The target is a heavy-metal-associated domain-containing protein from a Hyphomicrobiales bacterium.

Target sequence: MGELAGANPAGASVALAITGMSCGGCVGVVKRMLSKVPGVAGVDVDRCTGRAVVAGTAAAQELIEALQGTGYGARLA

Starting binder: SPFSNKDIIKFFDTLDKAVKEAKKKEQVTKTVTLDGMTFEITARKVGDKFDFSITNDKGKSGDGEVSEDDLDKLVDIAENL

Modelled complex:
Amino acid sequence: MGELAGANPAGASVALAITGMSCGGCVGVVKRMLSKVPGVAGVDVDRCTGRAVVAGTAAAQELIEALQGTGYGARLA
Amino acid sequence: SPFSNKDIIKFFDTLDKAVKEAKKKEQVTKTVTLDGMTFEITARKVGDKFDFSITNDKGKSGDGEVSEDDLDKLVDIAENL
């Protein structure tokens, strides 16, 4: 039960599953794009698992949209 | 940010290649063109980190020491040149 559909983050983080991420540069792109979203307090990206954990109040939909056009797929984990 | 997402992706690809080569050669210089401006990027391995120097084609330079997982900090340097 990792889904928080429709809820604001209650001081929690949003976990994203990201496809196509295998290198340090790929991590950098993901971190950069997610960090631009209003309400993001921090981004932790794990190359090995393909997961990003985004702290702050940004909605999952805005985070997923921020990665559109990058070549990386993102969805709520 | 004045750089397009495509240019940011290209910049990170160049940084990743620079890191890989610097691990073997200790120092490497690469060039990349973003939004019509050419940047010269020099990476030097220092222990487990990398000293980067980024110079644009107008002669402005910035430096940063980063780990491989913090390459995003170098985008900020390039954007502010």

All structures and binding effects here are model predictions, so experiments might show something different.

## Step 1: Ile9Tyr and Asp76His

In the binder's first helix, Ile9 lay against target Val29 and Thr70, while Asp76, in its second helix, formed a salt bridge with target Arg32. With both replaced, predicted affinity was much higher, and this became the best design so far.

Tyr9 lay along the target's Thr70, Gly71 and Tyr72 loop, whereas His76 only grazed Arg32. The binder also shifted, gaining hydrogen bonds to target Lys36 and Ala66. A broad ring plausibly suited the exposed backbone around Gly71, though this step could not separate the two changes.

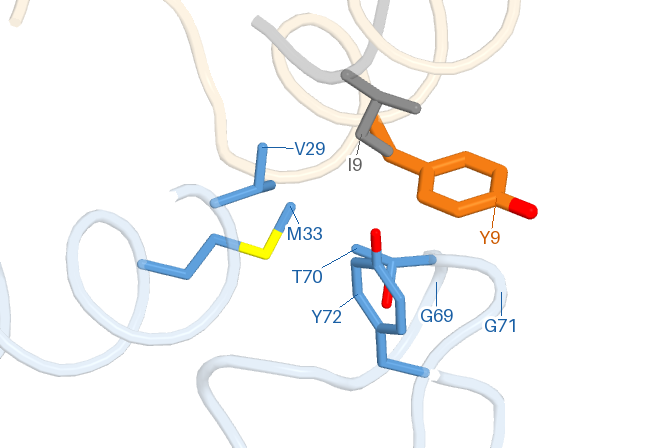
Ile9Tyr near target Val29, Thr70, Gly71 and Tyr72, with the old side chain gray, the new one orange and target residues blue. The close-ups each come from a single predicted structure, whose polar contacts are dashed; some don't hold up in repeat predictions, and the text doesn't count them.

## Step 2: Asp16Leu

Binder Asp16, in the first helix, only brushed target Cys23. The modelled interaction got far weaker with leucine, and no reliable pose emerged. So light a contact hardly explains that, although a greasy side chain may have been unsuited to this exposed edge.

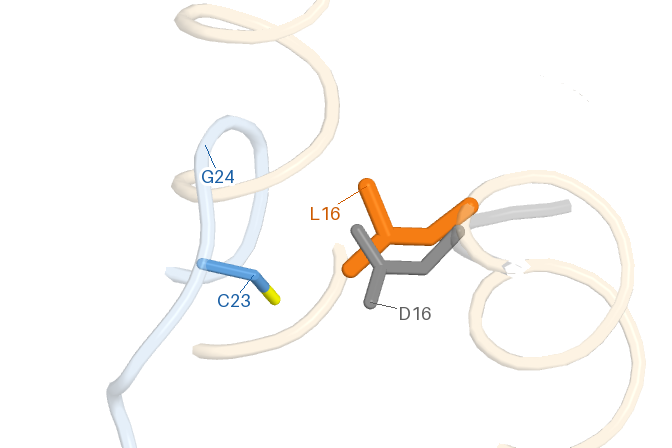
Asp16Leu overlaid on the earlier pose, beside target Cys23 and Gly24.

## Step 3: Ile8Met

Ile8, also in the binder's first helix, rested on target Arg32 and Met33. Methionine outperformed it in silico and was carried forward. Met8 kept those partners and added Val29, while binder Ser1 lost touch with target Lys36. The longer, unbranched side chain probably fitted more closely along the target helix.

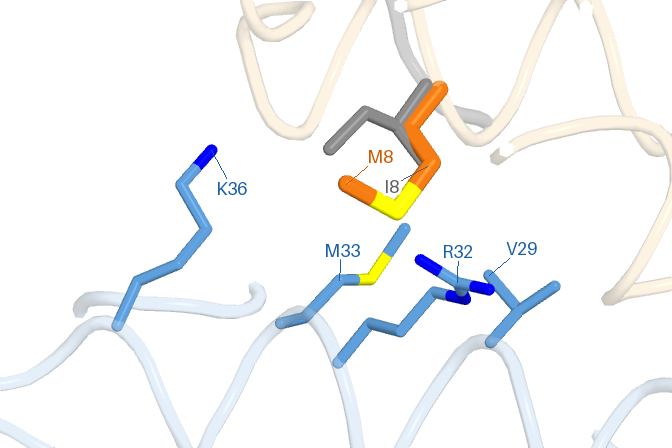
Ile8Met among target Val29, Arg32, Met33 and Lys36.

## Step 4: Phe12Asn

From the first helix, binder Phe12 covered target Cys23, Gly25, Cys26 and Val29. Predicted affinity fell sharply with asparagine, and the binder could not be placed with confidence. A small polar amide was presumably a poor cover for this largely nonpolar patch.

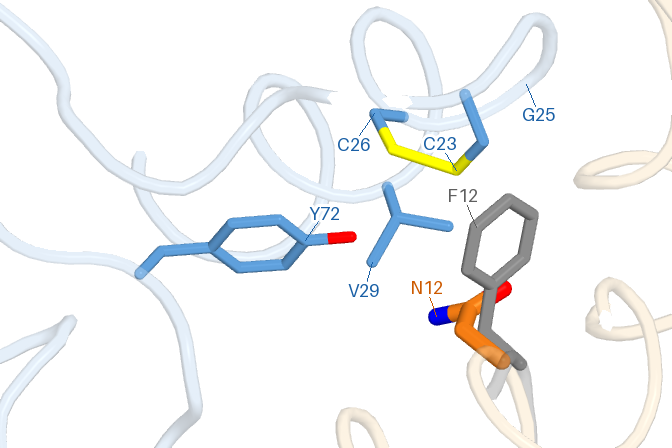
Phe12Asn superimposed on the earlier pose, with target Cys23, Gly25, Cys26 and Val29.

## Step 5: Phe3Tyr

Phe3, in the binder's opening loop, hydrogen-bonded to target Lys36 through its backbone. The tyrosine variant underperformed badly in silico and had no dependable pose. Tyrosine has the same backbone, so the contacts do not explain the loss.

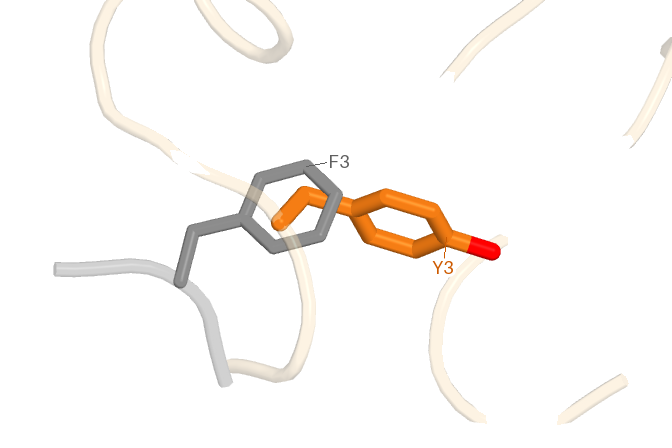
Phe3Tyr, with no target residue close enough to be drawn.

## Step 6: Lys6Arg

Binder Lys6, early in the first helix, leaned on target Gly69. Arginine left predicted affinity essentially unchanged, so lysine stayed. Arg6 touched the same glycine, while binder Met8 lost its contact with target Arg32. Either long, positive side chain seemed adequate here.

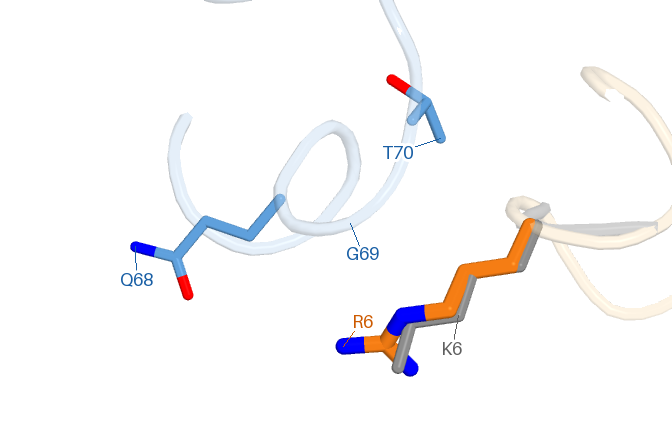
Lys6Arg next to target Gln68, Gly69 and Thr70.

## Step 7: Asn5Val

At the start of the first helix, binder Asn5 touched target Met33 and hydrogen-bonded to Lys36 and the backbone of Ala66. Valine made the modelled interaction much weaker, leaving the pose uncertain. Its side chain cannot form hydrogen bonds, so the change probably removed a polar anchor.

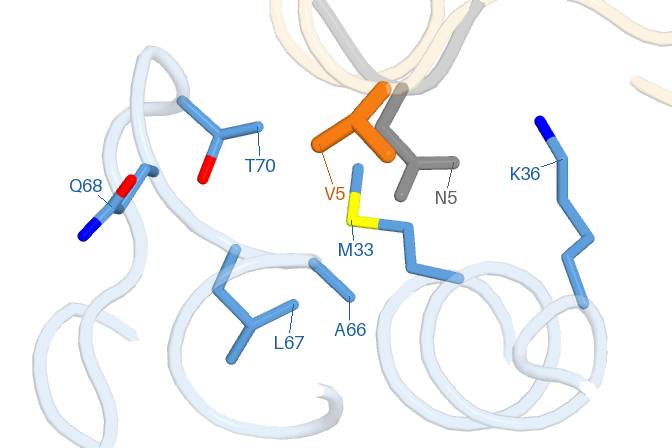
Asn5Val laid onto the earlier pose, near target Met33, Lys36 and Ala66.

## Step 8: Phe3Lys and Asp69Asn

Both changes fell in binder loops, where Phe3 made its backbone bond to target Lys36 and Asp69 formed a salt bridge with target Arg47. Predicted affinity was far lower for the pair, with no convincing pose. Neutralizing Asp69 would remove that bridge, but position 3 had already proved sensitive, so either change could have been responsible.

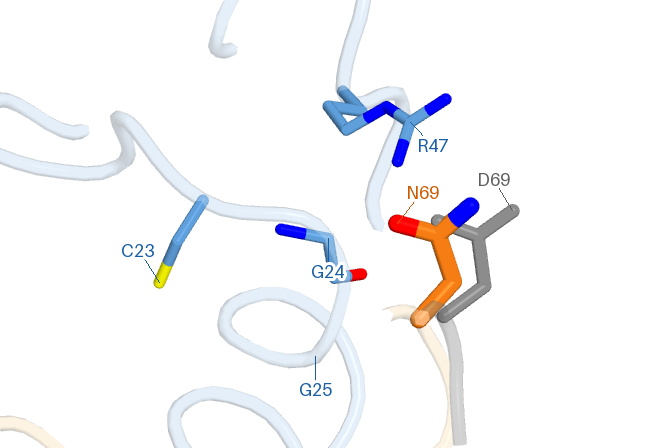
Asp69Asn overlaid on the earlier pose, with target Gly25 and Arg47 nearby.

## Step 9: Val75Ala

Val75, in the binder's second helix, had no consistent contact with the target in the best design so far. Trimming it to alanine weakened the modelled interaction greatly, and no trustworthy pose remained. Direct contacts offer no explanation, but valine may have supported the binder's own helix packing.

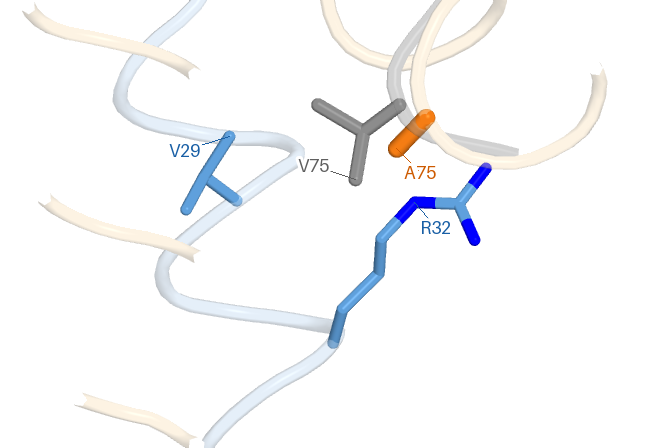
Val75Ala placed on the earlier pose, near target Val29 and Arg32.

## Step 10: Ser4Glu

Binder Ser4, just before the first helix, made only glancing contact with target Lys36. Glutamate underperformed by a wide margin in silico and gave no settled pose, despite bringing a negative charge near a lysine. Serine often caps the start of a helix, so the cost may have been structural.

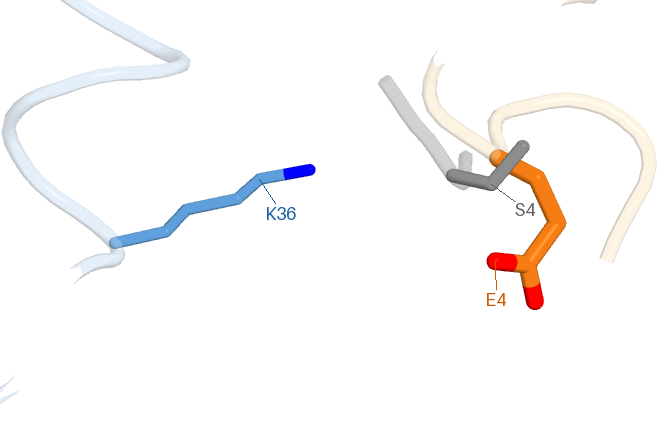
Ser4Glu beside target Lys36.

## Step 11: Leu71Asp

Leu71, in the binder's second helix, scarcely reached target Gly25. With aspartate, predicted affinity dropped steeply and the binder's placement became unreliable. The faint contact explains little. More likely, a charge was disruptive where leucine had helped the binder pack.

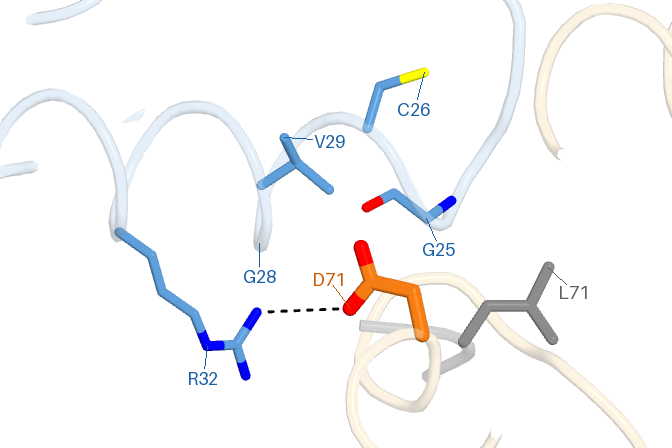
Leu71Asp with target Gly25, Gly28 and Val29.

## Step 12: His76Asp

Binder His76 by now rested against target Arg32, and this change restored the starting residue. The modelled interaction got stronger, making this the best design so far.

Asp76 re-formed the salt bridge with Arg32, the likely source of the gain. Binder Glu68 also picked up a backbone-to-backbone hydrogen bond with target Gly25, while Lys6 left target Gly69. In hindsight, step 1 probably succeeded through Tyr9 and in spite of His76.

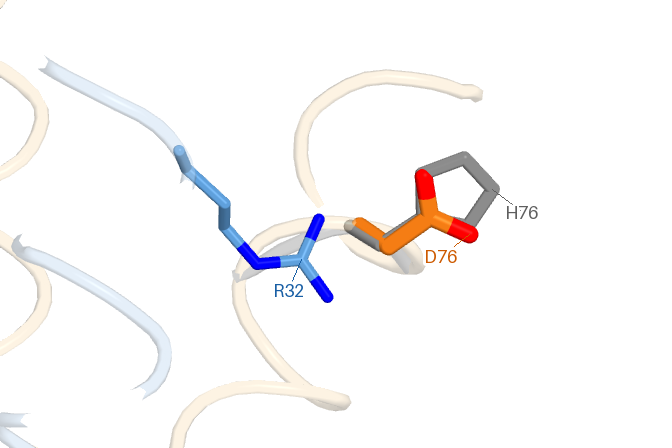
His76Asp facing target Arg32.

## Step 13: Phe3Glu and Asp72Thr

Binder Phe3 still had its backbone bond to target Lys36. Asp72, in the second helix, sat against target Gly28 and Val29 and held Arg32 by a salt bridge and a backbone hydrogen bond. Changing both lowered predicted affinity drastically.

Glu3 had no lasting target contact, and Thr72 kept the packing but let go of Arg32. The bond from Glu68 to target Gly25 also vanished. New links, including binder Ser4 to Lys36 and binder Glu79 to Arg32, evidently did not compensate. Either change could have done the damage.

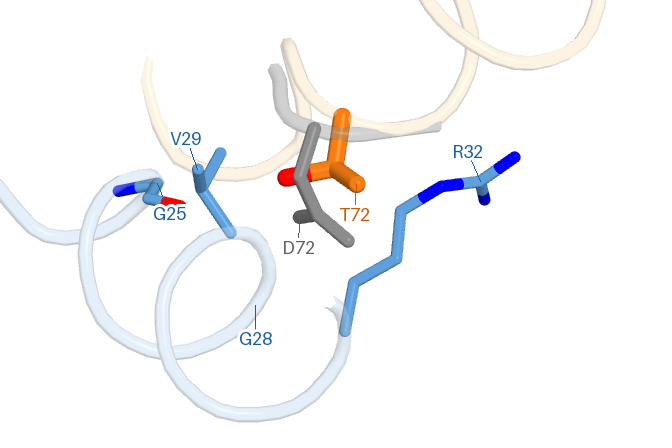
Asp72Thr beside target Gly28, Val29 and Arg32.

## Step 14: Tyr9Asn

Binder Tyr9 spanned target Thr70, Gly71 and Tyr72. Asparagine severely underperformed it in silico, and no credible pose was found. Losing the ring's broad contact with that loop was probably part of the reason.

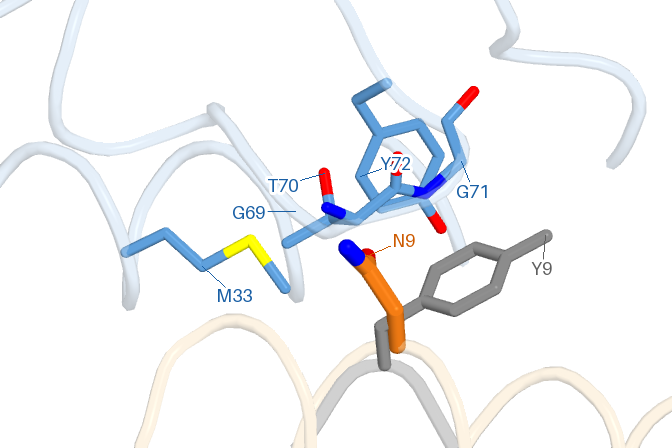
Tyr9Asn superimposed on the earlier pose, near target Thr70, Gly71 and Tyr72.

## Step 15: Tyr9Ser and Phe12Leu

These changes replaced the binder's ring on the target's Thr70 loop and its ring over Cys23, Gly25, Cys26 and Val29. Predicted affinity was lower, and the pair was not kept.

Leu12 retained all of phenylalanine's partners, consistent with a need for nonpolar bulk. Ser9 touched Thr70 and hydrogen-bonded to its backbone but missed Gly71 and Tyr72. Elsewhere, binder Asp72 lost its salt bridge to target Arg32 as Glu79 gained one. Reduced loop coverage may have mattered, though neither change was tested alone. Since serine kept a pose where asparagine had not, size alone cannot explain position 9.

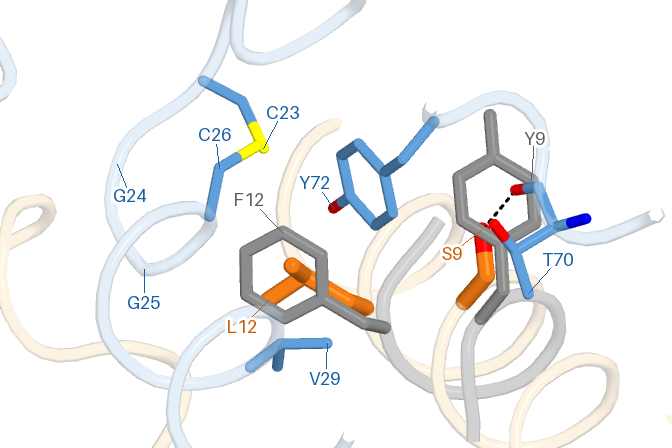
Tyr9Ser and Phe12Leu with target Cys23, Cys26, Val29, Thr70 and Tyr72.

## Step 16: Ser4His and Asp76Glu

Binder Ser4 lightly touched target Lys36, and Asp76 was salt-bridged to target Arg32. The modelled interaction became far weaker with the two changes, and the pose was no longer well defined. Glutamate kept the charge but might have been too long. Alternatively, losing Ser4 may have been enough, as in step 10.

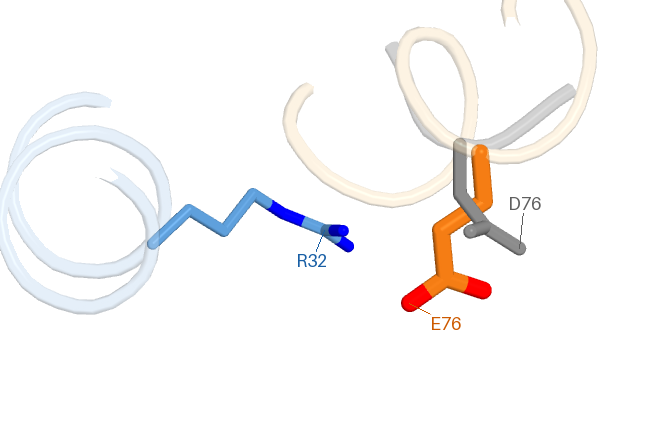
Asp76Glu laid onto the earlier pose, opposite target Arg32.

## The overall best design

The design from step 12 came out on top. It differed from the start only by Ile8Met and Ile9Tyr, yet had much higher predicted affinity and a confidently modelled interface.

Final binder: SPFSNKDMYKFFDTLDKAVKEAKKKEQVTKTVTLDGMTFEITARKVGDKFDFSITNDKGKSGDGEVSEDDLDKLVDIAENL

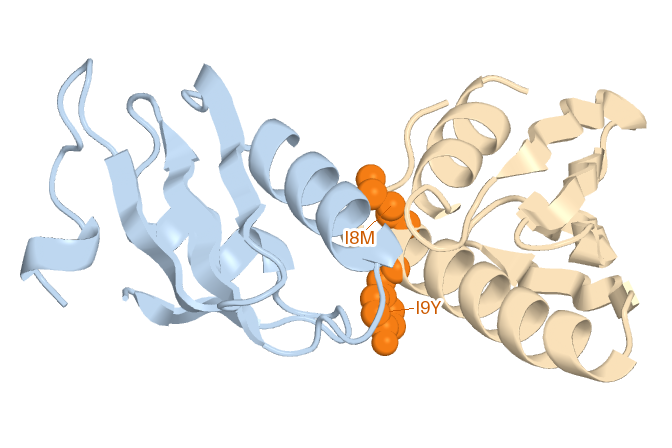
The whole final complex, with the target pale blue, the binder pale orange and the side chains that differ from the start as orange spheres.

## What this target wants from a binder

The predictions favored a largely nonpolar face on the binder's first helix: flexible methionine at 8 against target Val29, Arg32 and Met33, tyrosine at 9 along Thr70 to Tyr72, and a bulky hydrophobe at 12, preferably phenylalanine, over Cys23, Gly25, Cys26 and Val29.

Around that face, they favored polar anchors. Binder Asn5 bonded to target Lys36 and Ala66, Asp72 and Asp76 paired with Arg32, and Asp69 paired with Arg47. Among those acids, only Asp76 was supported by a single change. Position 6 accepted lysine or arginine.

The predictions argued against small polar residues at 9 or 12, and against nonpolar replacements for Asn5 or Asp16. They also favored leaving binder Phe3, Ser4, Leu71 and Val75 alone: these side chains made little direct contact with the target, yet every variant that altered one had far lower predicted affinity.